Student: The target is a cyclophilin-like domain-containing protein from Anaeromassilibacillus sp. An172.

Target sequence: MTDIKVTVNGSVFNAKIYNDSPCAQQLLSKFPLTVTMSELNGNEKYYRFSESFQSNPENVGSINTGDIMLYQSDYLVLFYESHNTSYTYTRIGYITDTTGLKEAVGTGNPTVTFEIE

Starting minibinder: VTITKLKDGDYRYRFRVTVDGRVYEFESYQDNPNLTDEELNEIFEYYASREGIDSSIEIEYERKYEDE

Every structure and binding outcome here is predicted, not measured.

What does the binder mutation R50→M do?

Tutor: It scores above the start and becomes the incumbent. On the binder's helix, arginine lies against the target's L40, Y71 and Y87 and forms a salt bridge with E44. Methionine gives up the bridge but keeps the packing and a backbone hydrogen bond to Y71. This largely hydrophobic patch probably suits an uncharged chain.

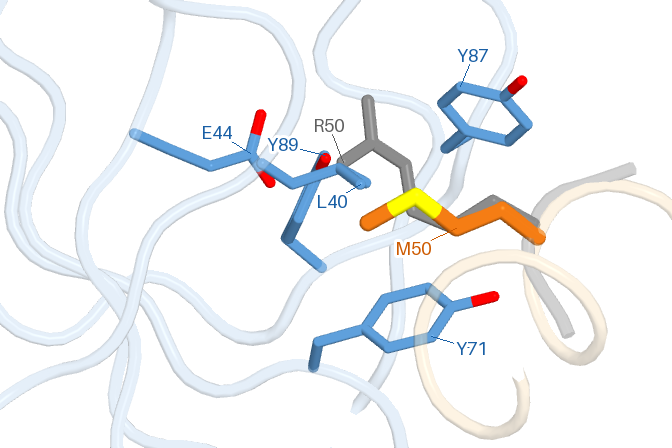
R50→M beside target L40, E44, Y71, Y87 and Y89, with the old side chain gray, the new one orange and target residues blue. Throughout, dashed lines are the polar contacts of just the one model drawn; the discussion ignores those that don't recur across predictions.

Student: And E27→D?

Tutor: It is predicted to bind worse than the incumbent. Either residue, in the binder's third strand, hydrogen-bonds to target N41 through its backbone. The cost may lie in shifts nearby: binder Y29 gains packing but loses its backbone bond to target E39.

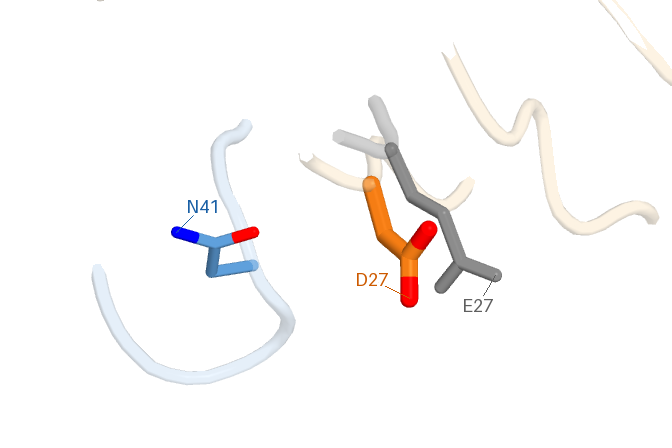
E27→D beside target N41.

Student: How about S49→V + E51→Y?

Tutor: That variant scores far below the incumbent. On the helix, S49 has a backbone hydrogen bond to target Y71, and E51 bonds to target Y87. With the bulkier pair, the model cannot place the binder reliably, and either mutation could be responsible.

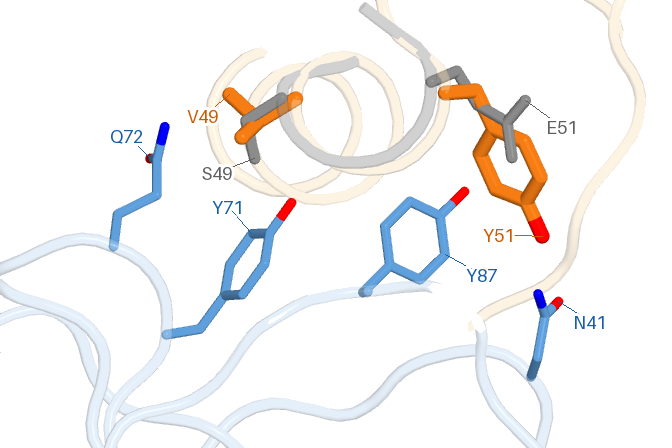
S49→V + E51→Y with target N41, Y71, Q72 and Y87.

Student: What happens with M50→V?

Tutor: Binding becomes far less likely, by the model, and no dependable pose emerges. Hydrophobicity alone seems insufficient. Arginine and methionine are both long enough to reach across target L40, Y71 and Y87, whereas valine is short and branched, and less comfortable in a helix.

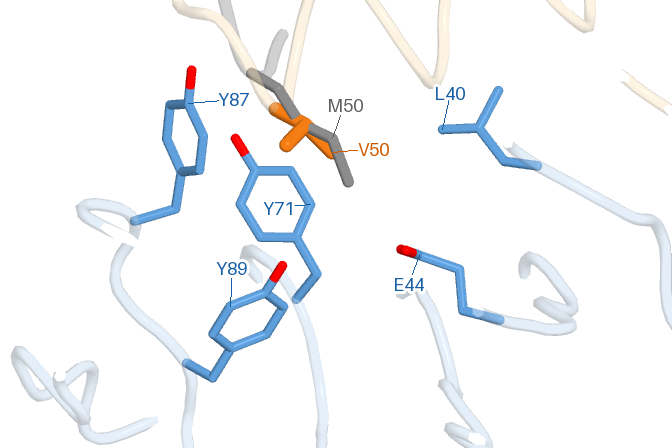
M50→V among target L40, E44, Y71, Y87 and Y89.

Student: What about D10→L?

Tutor: It scores below the incumbent. From the binder's second strand, leucine rests on target T107 as aspartate does, but cannot hydrogen-bond to the backbone of G108. Binder D8 also loses its bond to T107. This loop may prefer polar neighbors.

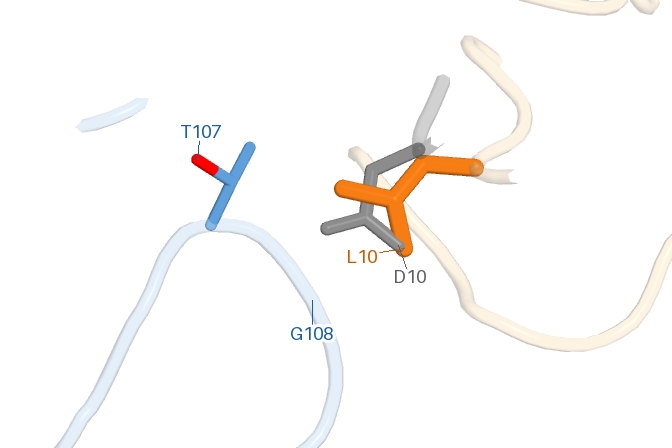
D10→L beside target T107 and G108.

Student: And Q30→G + S49→A?

Tutor: The pair is predicted to bind far worse, with no trustworthy placement. Glycine removes the third-strand side chain that hydrogen-bonds to target S38 and N109, while alanine could in principle keep the backbone bond to Y71. That makes Q30→G a suspect, though this variant cannot separate them.

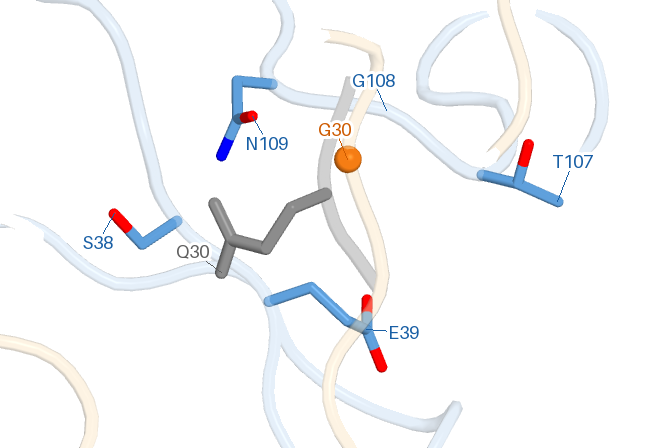
Q30→G with target S38, E39, T107, G108 and N109.

Student: How does D31→L fare?

Tutor: By the model, it is less likely to bind. Aspartate, in the loop after the third strand, sits against target N109 and bonds to it through the backbone. Leucine trades both contacts for packing on T107, apparently a poor exchange, and neighboring hydrogen bonds rearrange.

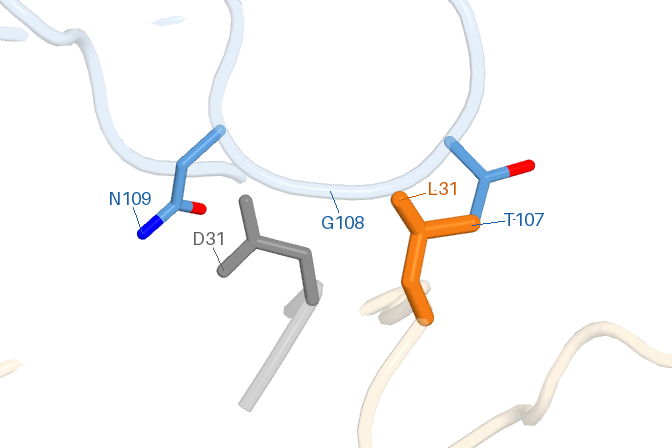
D31→L near target T107, G108 and N109.

Student: What does Q30→H give?

Tutor: It scores far below the incumbent, and the binder's position is uncertain. Histidine can form hydrogen bonds, but its rigid ring probably cannot meet target S38 and N109 as glutamine's flexible amide does.

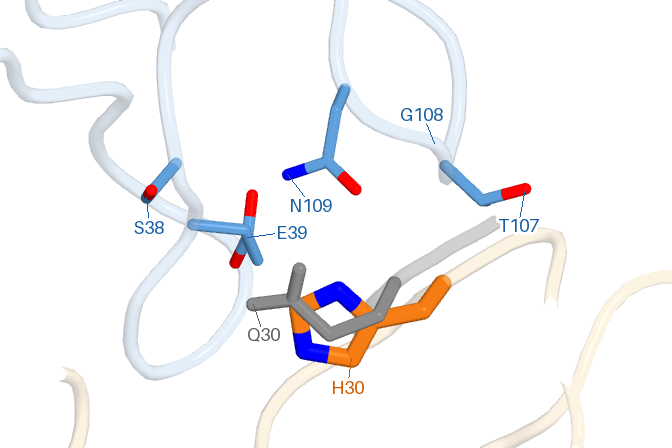
Q30→H with target S38, E39, T107, G108 and N109.

Student: And D10→R?

Tutor: It scores about level with the incumbent, which stays. Like leucine, arginine keeps the packing on target T107 and loses the bond to G108, so neither that bond nor the negative charge looks essential. Here binder D8 keeps its bond to T107, and D31 gains contacts with G108 and N109, which may compensate.

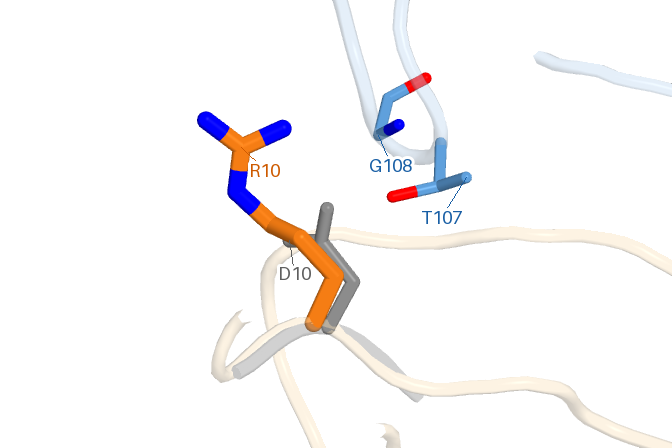
D10→R beside target T107 and G108.

Student: What about F26→Y + S49→G?

Tutor: This variant is predicted to bind far better and takes over as the incumbent. In the third strand, F26 only grazes target L40 and N41, while tyrosine settles against L40. Glycine at 49 has little contact, and the backbone bond to target Y71 made by serine is gone, but binder Y46 gains one. The helix may sit more snugly, though neither mutation can take the credit alone.

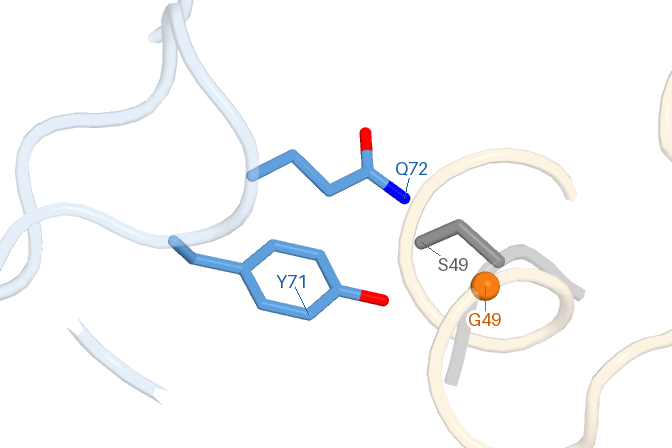
S49→G beside target Y71 and Q72.

Student: How does Y29→H do?

Tutor: It falls far below the new incumbent. This third-strand tyrosine covers target E39, G42 and T107. Histidine keeps the backbone bond to E39 but packs only on T107, and binder Q30 loses its bond to S38. The smaller ring probably covers too little surface.

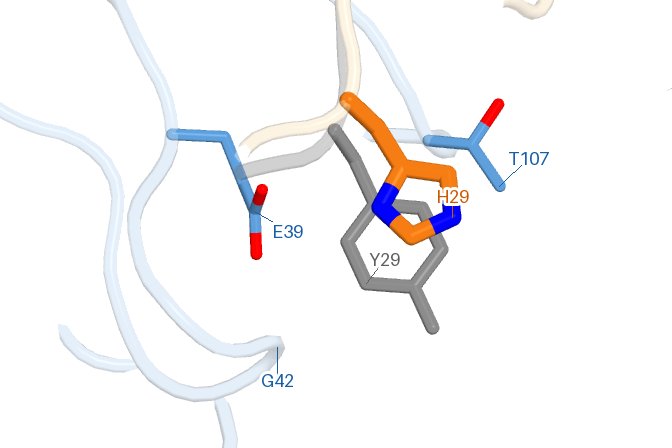
Y29→H with target E39, G42 and T107.

Student: And the binder's Y46→R?

Tutor: The model makes it far less likely to bind. From the helix, tyrosine nestles among the target's L40, E44, Y46, Y71, Y75 and V77, hydrogen-bonding to E44. Arginine forms a salt bridge with E44 but loses the packing on E44 and V77, along with the backbone bond to Y71. A charge pair seems a poor substitute for a ring in this aromatic pocket.

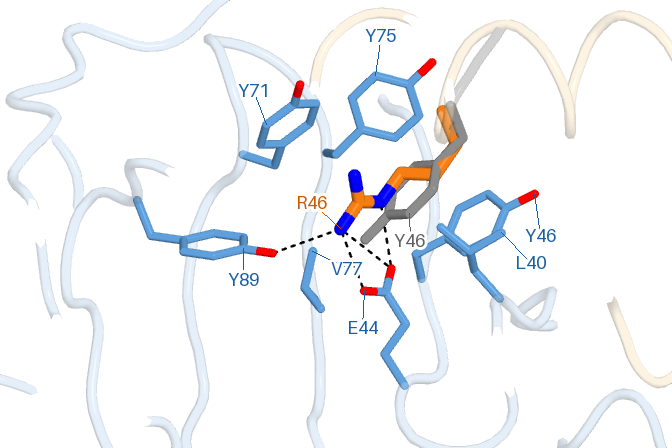
Binder Y46→R among target L40, E44, Y46, Y71, Y75, V77 and Y89.

Student: What does D8→T do?

Tutor: It is predicted to bind better, so it becomes the incumbent. Both residues hydrogen-bond to target T107 from a binder loop, and binder D10 now also packs on G108. Keeping the bond without a charge may help, but the contacts change too little to say.

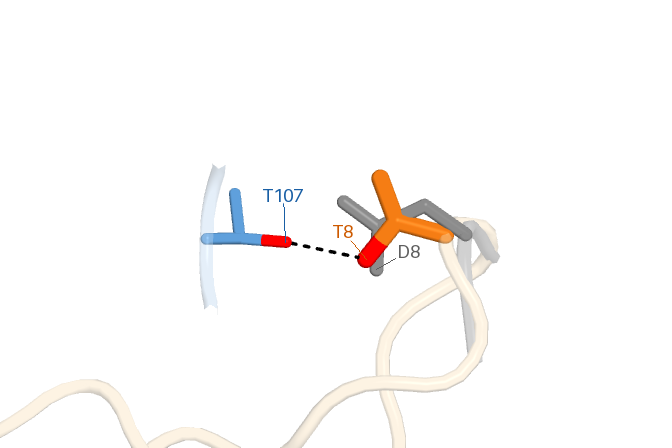
D8→T beside target T107.

Student: How about D31→S?

Tutor: It scores about the same, and the incumbent stands. Unlike leucine, serine preserves the contacts with target N109, and it adds a bond to that residue's backbone. Binder L6 and Y26 lose their packing on T107 and L40, perhaps cancelling any gain. A small polar residue seems sufficient here.

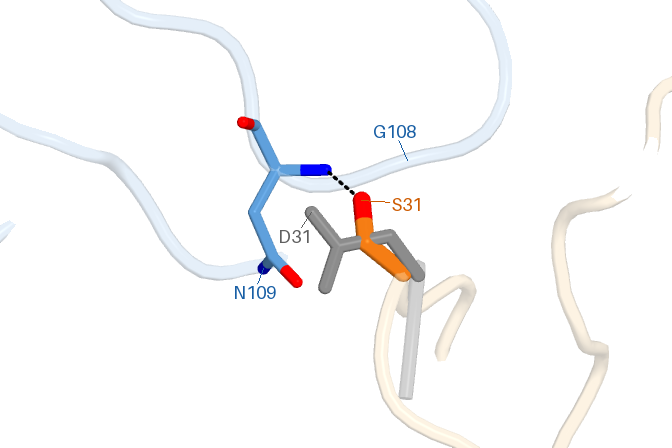
D31→S beside target G108 and N109.

Student: And Q30→N?

Tutor: Predicted binding is far worse, with no reliable pose. Asparagine has the same amide on a chain one carbon shorter. Taken with histidine, this suggests that bridging target S38 and N109 takes glutamine's reach as well as its chemistry.

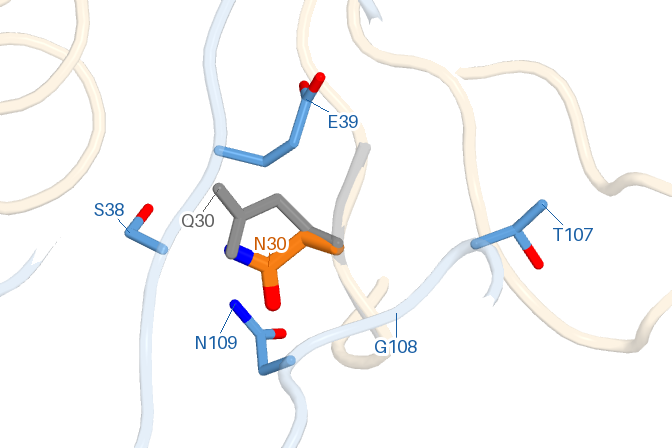
Q30→N laid onto the earlier design's pose, with target S38, E39, T107, G108 and N109.

Student: What happens with Y26→W + Y29→L?

Tutor: Together they score far below the incumbent. Tryptophan still lies on target L40. Leucine gains a backbone bond with G108 but loses the one to E39 and the packing on G42, while binder L6 and T8 lose contacts with T107. The histidine result makes position 29 a plausible cause, but tryptophan may contribute.

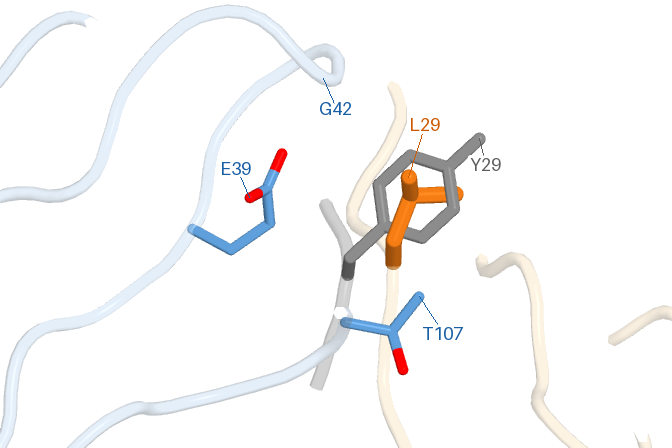
Y29→L with target E39, G42 and T107.

Student: And G49→H?

Tutor: It is predicted to bind far worse. Where glycine hardly reaches the target, histidine packs on Y71, Q72 and Y75 and bonds to Y71 and Q72. Yet binder L6 and D10 lose contacts at target T107 and G108. The added bulk may shift the whole binder, so extra local contacts need not help.

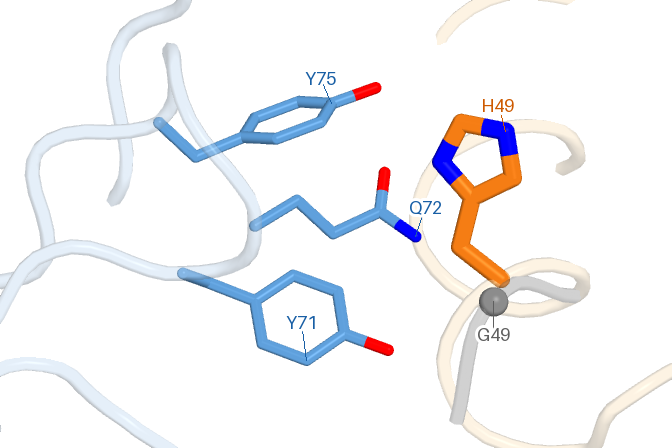
G49→H beside target Y71, Q72 and Y75.

Student: Which design comes out best overall?

Tutor: The one carrying D8→T + F26→Y + S49→G + R50→M. It scores far above the start, and its interface is predicted with confidence.

Its sequence: VTITKLKTGDYRYRFRVTVDGRVYEYESYQDNPNLTDEELNEIFEYYAGMEGIDSSIEIEYERKYEDE

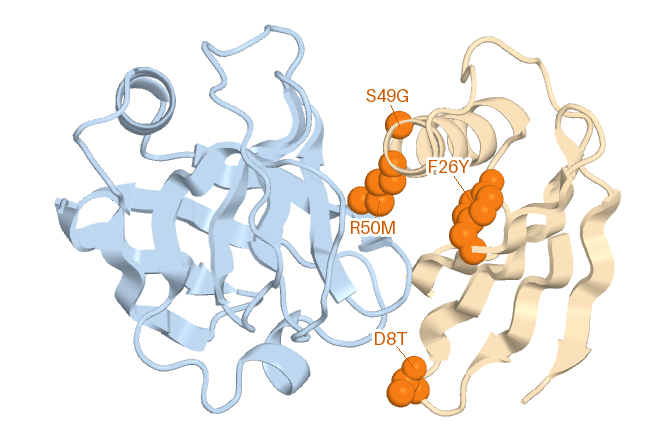
The final complex, with the target pale blue, the binder pale orange and side chains that differ from the start as orange spheres.

Student: So what does this target want from a binder?

Tutor: The predictions favor a helix and a strand working together. On the helix, they favor tyrosine at 46 in the target's aromatic pocket, and long, uncharged methionine at 50 across L40, Y71 and Y87. Glycine at 49 and tyrosine at 26, against target L40, are favored as a pair.

Along the strand, they favor glutamate at 27 beside target N41, tyrosine at 29 over E39, G42 and T107, and glutamine at 30 linking S38 and N109. Around the target's T107 to N109 loop, polar residues do best: threonine at 8, aspartate or arginine at 10, and aspartate or serine at 31.

They argue against shortening 27, 30 or 50, histidine at 29, 30 or 49, leucine at 10 or 31, and giving up the ring at 46 for a salt bridge.